Side-chain recognition between an antibody Fv and citrate lyase acyl carrier protein

The target is citrate lyase acyl carrier protein from Leuconostoc mesenteroides subsp. cremoris: MEIKKTAIAGTLESSDVQIMLSKGTVGVEFDLVSDVAKQFADDIKSTIKETLGLYGIENAVVKVVDKGALDMVIKARTLTAIQRALDAVDQPNWEVL

The starting binder is an antibody Fv: VH: QVQLQESGPGLVKPSETLSLTCTVSGFSIDEYAFHWVRQAPGKGLEWLGVIFHDGETRYNTPFTSRLTISVDTSKNQFSLKLSSVTAADTAVYYCARENDIGFDHWGQGTLVTVSS VL: EIVLTQSPDFQSVTPKEKVTITCRASQSVGKALHWYQQKPDQSPKLLIKHASTLESGIPSRFSGSGSGTDFTLTINSLEAEDAATYYCQQGTLFPYTFGQGTKLEIK

Modelled complex:
Amino acid sequence: MEIKKTAIAGTLESSDVQIMLSKGTVGVEFDLVSDVAKQFADDIKSTIKETLGLYGIENAVVKVVDKGALDMVIKARTLTAIQRALDAVDQPNWEVL
Amino acid sequence: QVQLQESGPGLVKPSETLSLTCTVSGFSIDEYAFHWVRQAPGKGLEWLGVIFHDGETRYNTPFTSRLTISVDTSKNQFSLKLSSVTAADTAVYYCARENDIGFDHWGQGTLVTVSS
Amino acid sequence: EIVLTQSPDFQSVTPKEKVTITCRASQSVGKALHWYQQKPDQSPKLLIKHASTLESGIPSRFSGSGSGTDFTLTINSLEAEDAATYYCQQGTLFPYTFGQGTKLEIK
Repeated sequence: MEIKKTAIAGTLESSDVQIMLSKGTVGVEFDLVSDVAKQFADDIKSTIKETLGLYGIENAVVKVVDKGALDMVIKARTLTAIQRALDAVDQPNWEVL
Repeated sequence: QVQLQESGPGLVKPSETLSLTCTVSGFSIDEYAFHWVRQAPGKGLEWLGVIFHDGETRYNTPFTSRLTISVDTSKNQFSLKLSSVTAADTAVYYCARENDIGFDHWGQGTLVTVSS
Repeated sequence: EIVLTQSPDFQSVTPKEKVTITCRASQSVGKALHWYQQKPDQSPKLLIKHASTLESGIPSRFSGSGSGTDFTLTINSLEAEDAATYYCQQGTLFPYTFGQGTKLEIK
């Protein structure tokens, strides 16, 4: 699958994450700002990349503002952003999930 | 060939609603995020808000109670309504496209004057 | 809200000289810092995206650098057509914000 539409999910509240997905051409590119230490930035990127991989998405620009979200919150917001970017929120493909 | 163009009344009375439309040509509106930005005469740029193809919006804090941004994908247009205007809302209003990174296309801008 | 402070507010510059404009953010914006040029009675024009990437069609005399809170726009050999107001903009956190602008004039 390919990201063609810019979409956003999540909030800037404590323990949440905001994720904005845009079309990309050179793999998954991150612009990340996080409240957690730098060593957790790689974990956040890895979680988002893994979630994109469930949809076969190899190229995206990802803007992330993390307010200390747990991995499950990061996954959930990434899934929502993907579904919005694919215009699939109202027509979920349960075979991918 | 890619163009954004603002349209709407150039004069609005105090306390009324400012209403503008941005018409997009040369590409589909549903691929990008679209923004409204204004510039008071002789002043800097002020971000107002953004709309995504699915109707999701984010507004600048001072405007959250007065600003509505909407999209009509069938007309390839998005619009701005700013209620309860005062002289402080006199500005050039721009629509702009965000292409993954930055505002890469801007409309020509339209001056809106708030005066009796 | 992230406040962007540009320096200088105004500069009068001789052609062919190097010009440096700074933008300082009140908190980290990562690399989501963009630069625009605005000439009188015109719309802003994107010059530099993502701190350092030159937008298509922009002359190579323009460059950008920085990450986090401190960013620089450089014009390595100023030309007369570069007389304009320059703005930085952060695209990390809503509300998006602009710097106050830097006006360049040619001596």

Binder residues are marked HC (heavy chain) or LC (light chain), and unmarked residues belong to the target. Numbering runs sequentially along each chain and follows no antibody scheme. All structures and binding outcomes here are computational estimates, and none has been measured.

The site lies mainly on the target's strands and adjoining loops. It mixes nonpolar side chains, including I8, M20, V33, V61 and V65, with charged ones such as K5, D31, K63 and the helical R84. Each variant is made from and compared with the current lead, initially the starting Fv.

The first swap is D to Q at HC position 30, in CDR-H1, where the aspartate forms a salt bridge with K5. It is predicted to weaken affinity and is set aside. The Fv docks differently, with a backbone hydrogen bond between HC Q30 and R77. Neutral glutamine cannot replace the charge pair, which may help orient the binder.

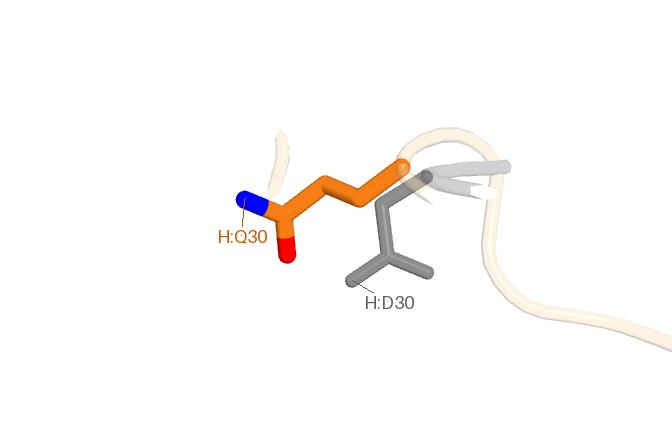
D to Q at HC position 30, with the old binder laid onto the new pose, the old side chain gray and the new orange; target residues, blue in the close-ups, are too distant to appear here. Only one of the repeated predictions is pictured each time, with dashes for its possible hydrogen bonds; the description keeps to bonds found in a majority of the models.

In CDR-H2, H to V at HC position 53 replaces a histidine that rests against K5 and D87 and hydrogen-bonds to the R84 backbone. Predicted target engagement is greatly reduced, so histidine stays. No reliable docking arrangement emerges. Valine is shorter and has no polar side-chain atoms, so it probably cannot reproduce these interactions.

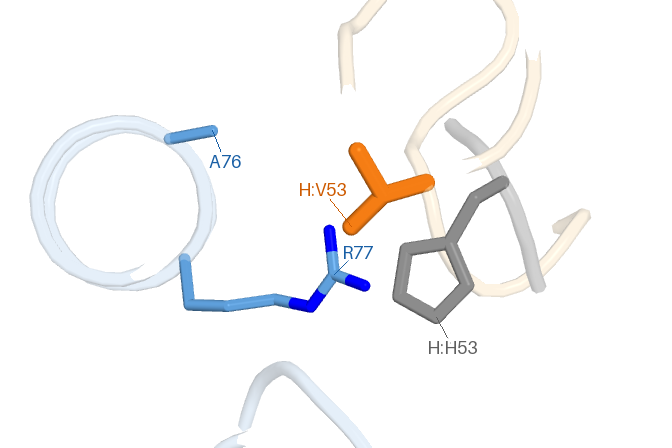
H to V at HC position 53, with the old binder laid onto the new pose and target A76 and R77 drawn.

Next door, F to L at HC position 52 removes a ring lying against T6, A7, I8 and M20. The computed call is that binding is down, and the swap is dropped. The variant cannot be placed on the target with confidence, so a poor fit of leucine to this patch is only a tentative explanation.

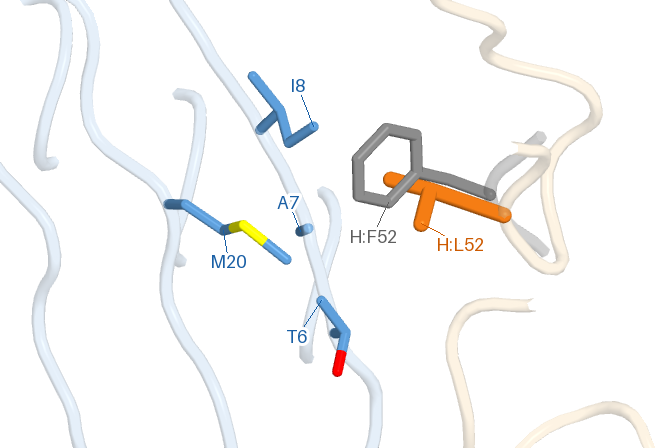
F to L at HC position 52, beside target T6, A7, I8 and M20.

In CDR-H3, E to T at HC position 98 takes away a salt bridge to K63. Modelled binding is about on par with that of the current lead, which is retained. The pose changes, and threonine only grazes L79. Because the tie involves a different arrangement, it does not show that the original pose can spare the bridge.

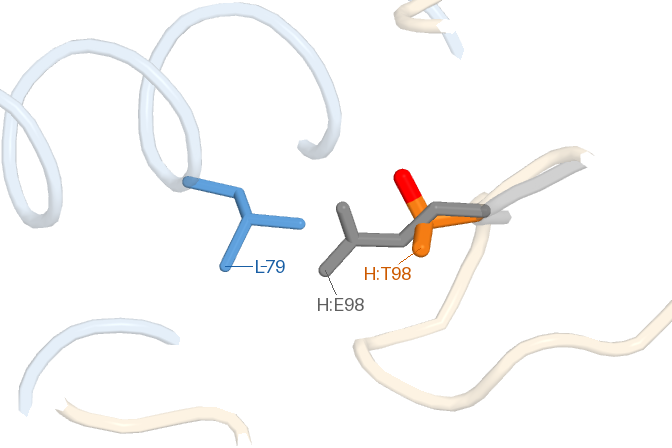
E to T at HC position 98, with the old binder laid onto the new pose and target L79 drawn.

The swap N to D at HC position 99 alters a CDR-H3 residue with no persistent target contact. This variant shows improved predicted binding and becomes the current lead. The aspartate has no lasting partner on the target either, but HC E31 gains a salt bridge with K23. The benefit is presumably indirect, through loop shape or overall charge.

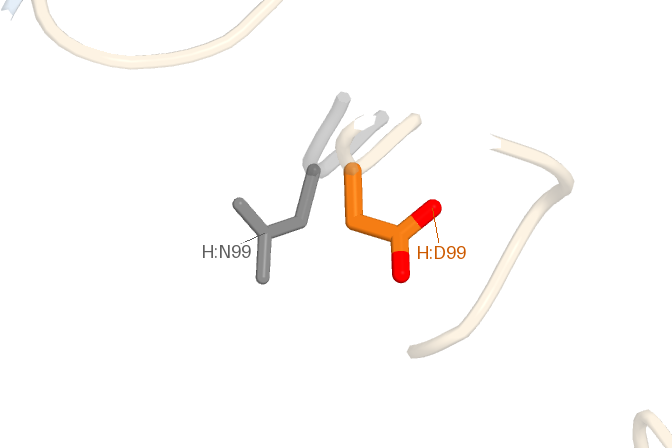
N to D at HC position 99, with no target residue near enough to draw.

In the same loop, D to G at HC position 100 removes an aspartate pressed against V61. The swap is predicted to improve affinity greatly and is carried forward. Glycine only brushes S22, V61 and K63, while HC E56 now packs against I8 and LC A32 against D31. Holding a carboxylate against a nonpolar surface costs hydration energy. Glycine may relieve that cost, and its flexible backbone may also help the loop settle.

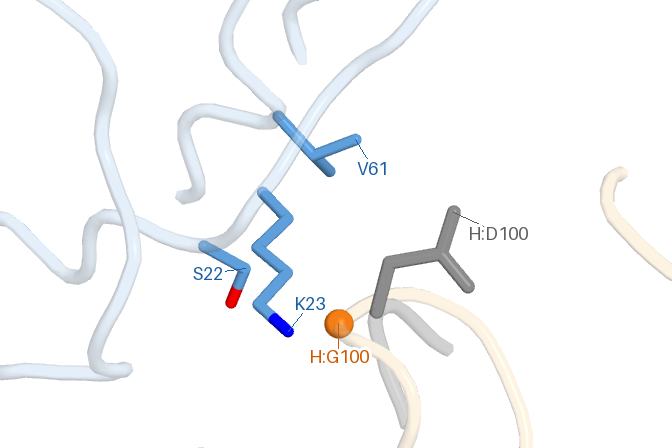
D to G at HC position 100, beside target S22, K23 and V61.

On this background, H to V at HC position 53 replaces a histidine that still touches K5 and bonds to the R84 backbone. Computed engagement falls far below that of the current lead, and histidine is kept. Again there is no dependable pose, suggesting that the need for histidine's reach or polarity survives the changes in CDR-H3.

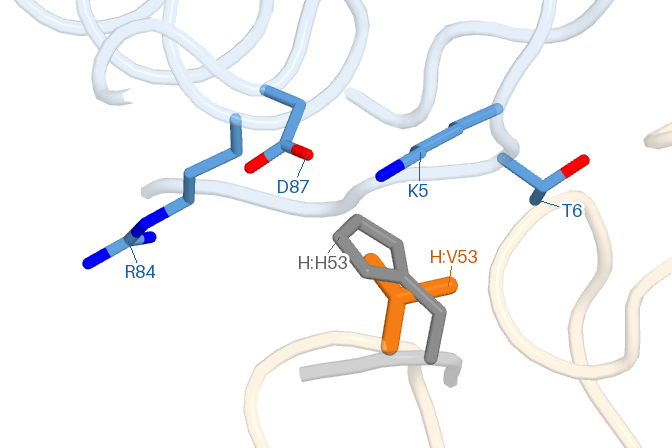
H to V at HC position 53, among target K5, T6, R84 and D87.

In CDR-H1, E to H at HC position 31 changes a residue whose backbone hydrogen-bonds to that of T6. The prediction is that binding is down, so glutamate remains. Histidine packs against K5 and hydrogen-bonds to it, but HC D30 loses its salt bridge to that lysine, and HC I101 loses its packing with V61. Removing an acid near K5 may cost more than is recovered by new contacts, such as a bridge from HC E56 to R84.

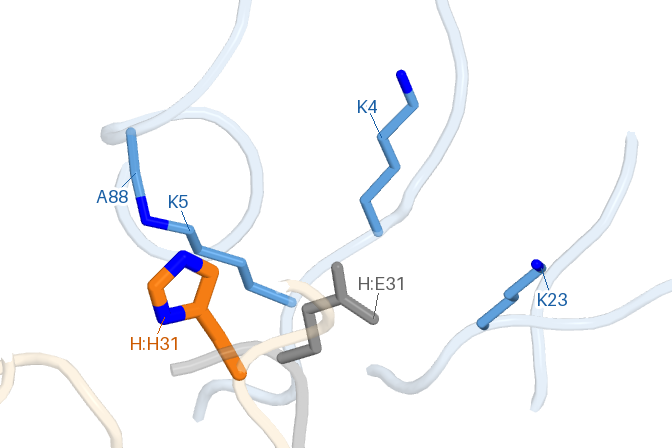
E to H at HC position 31, among target K4, K5, K23 and A88.

The swap I to L at HC position 101 reshapes a CDR-H3 side chain that sits against V61. Expected binding is worse than that of the current lead, which stands. Leucine still meets V61, and HC D54 and HC E56 gain bridges to R84, but HC E56 and HC R58 no longer pack against I8. Moving the side-chain branch may shift how the whole Fv sits.

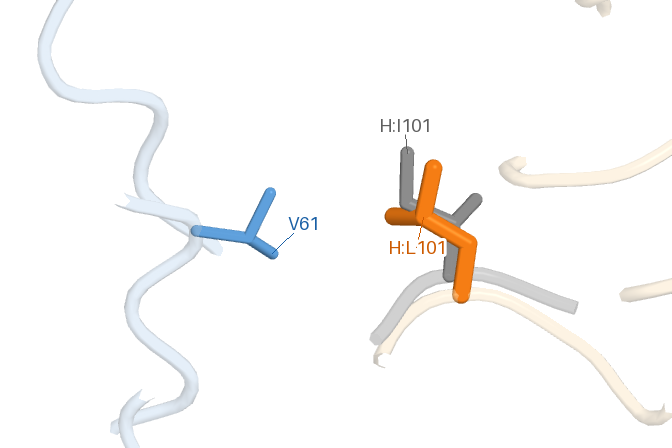
I to L at HC position 101, beside target V61.

In CDR-H1, A to Q at HC position 33 enlarges a residue that scarcely reaches T6. The variant shows sharply reduced binding in the prediction and is discarded. Glutamine hydrogen-bonds to T6 and lies against T6 and M20. However, HC E31 loses its backbone pairing with T6, and HC F52 its packing with A7 and M20. The longer side chain seems to win its contacts by displacing its neighbours.

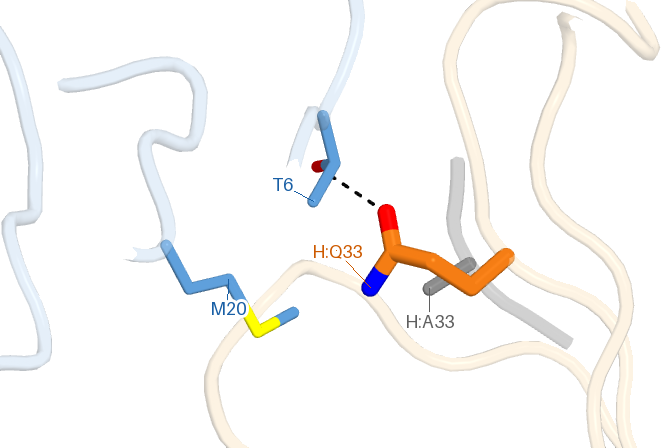
A to Q at HC position 33, beside target T6 and M20.

In CDR-H2, E to V at HC position 56 replaces a glutamate that leans on I8. The swap is expected to weaken affinity and is not kept. Valine hardly contacts I8, HC R58 also loses its packing there, and LC H50 loses its hydrogen bond to D31. Reach may matter more here than hydrophobicity, since glutamate's methylene groups already offer a nonpolar surface.

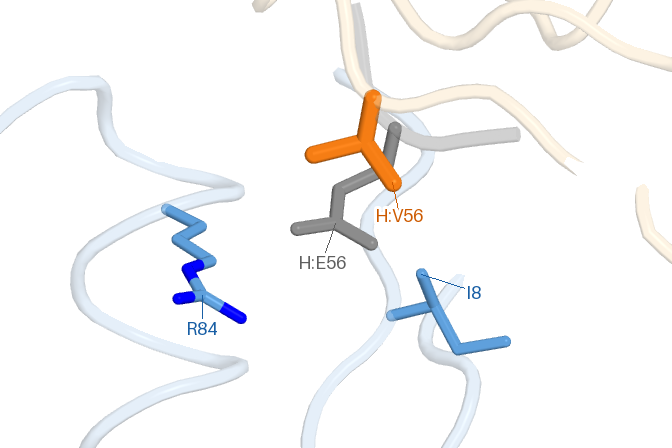
E to V at HC position 56, beside target I8 and R84.

The swap I for F, written F to I at HC position 52, returns to the ring covering T6, A7, I8 and M20. Modelled engagement improves, and this variant becomes the current lead. Isoleucine packs against just A7 and I8, and LC F94 gains contact with Q18. HC H53 gives up its bond to R84, and HC E56 and HC R58 their packing with I8, so those contacts appear dispensable. Given the leucine result, smaller size alone is an unlikely explanation. Branching close to the backbone may suit this patch, although leucine was tried on an earlier background.

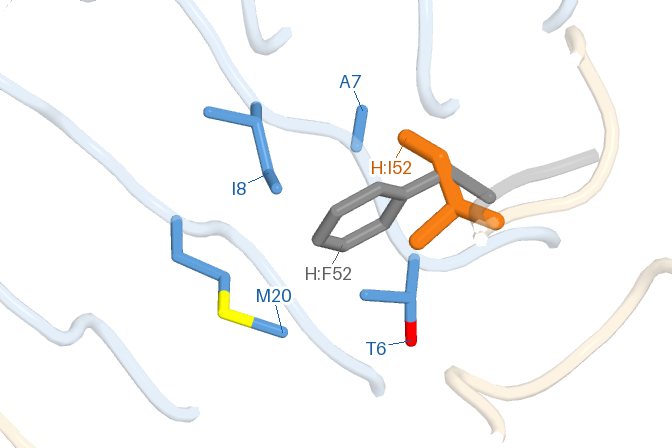
F to I at HC position 52, beside target T6, A7, I8 and M20.

In this lead, I to L at HC position 101 replaces an isoleucine that both touches V61 and makes a backbone hydrogen bond with K63. Predicted binding is far worse than that of the current lead, so isoleucine stays. Leucine keeps the V61 contact but loses the K63 bond, and HC E31 loses a hydrogen bond to T6 and its packing with K23. Both leucine variants at this position suggest that isoleucine's shape helps set the loop.

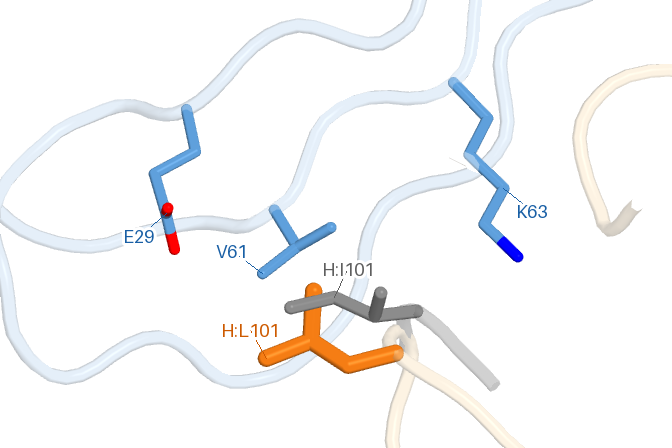
I to L at HC position 101, beside target E29, V61 and K63.

In CDR-L3, T to I at LC position 92 changes a threonine resting on D31 and V33. The computed call is that binding is roughly flat, and the lead is unchanged. Isoleucine keeps those contacts and extends to K63 and V65, but HC I101 loses its hold on V61 and K63. The gains and losses plausibly cancel.

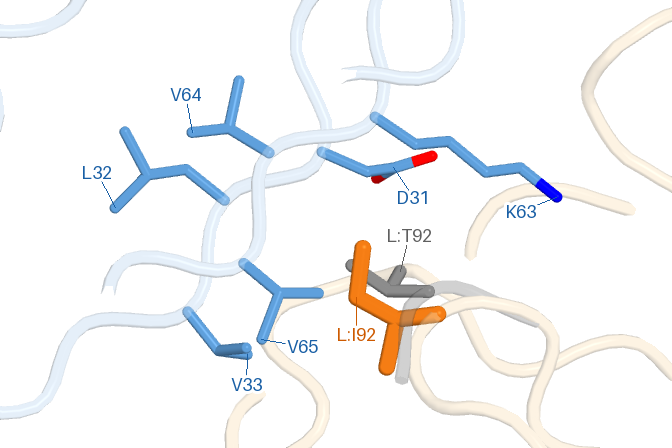
T to I at LC position 92, among target D31, L32, V33, K63, V64 and V65.

The best design overall carries the HC swaps F to I at position 52, N to D at position 99 and D to G at position 100. Its interface is confidently modelled, and it is predicted to bind far better than the start.

Its sequence is: VH: QVQLQESGPGLVKPSETLSLTCTVSGFSIDEYAFHWVRQAPGKGLEWLGVIIHDGETRYNTPFTSRLTISVDTSKNQFSLKLSSVTAADTAVYYCAREDGIGFDHWGQGTLVTVSS VL: EIVLTQSPDFQSVTPKEKVTITCRASQSVGKALHWYQQKPDQSPKLLIKHASTLESGIPSRFSGSGSGTDFTLTINSLEAEDAATYYCQQGTLFPYTFGQGTKLEIK

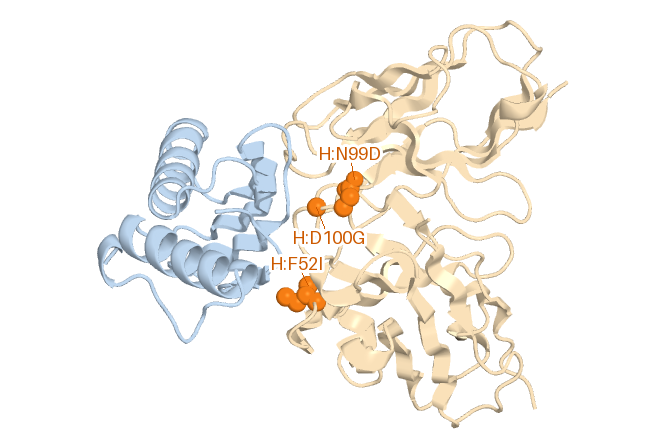
The whole final complex, with the target pale blue, the binder pale orange and the side chains that differ from the start as orange spheres.

Against this target, the predictions favor acids facing the lysines and closely fitted nonpolar groups over the strands. HC D30 pairs with K5, HC E31 with K23 and HC E98 with K63, though the need for that last bridge is unsettled. Isoleucine is preferred at HC position 52, over A7 and I8, and at HC position 101, over V61. Histidine suits HC position 53 beside K5, while HC D99 and HC G100 appear to help with little direct contact. On the light chain, LC L93 covers L12 and V65, LC F94 covers I8 and Q18, LC H50 bonds to D31, and LC G91 and LC Y96 bond to K63, although none of these was varied. LC position 92 accepts threonine or isoleucine.

The predictions disfavor removing the CDR-H1 acids, enlarging HC A33 to glutamine, or leaving aspartate against V61. They also disfavor leucine at HC positions 52 and 101 and valine at HC positions 53 and 56. Added contacts at one residue are worth judging by what they cost the rest of the interface.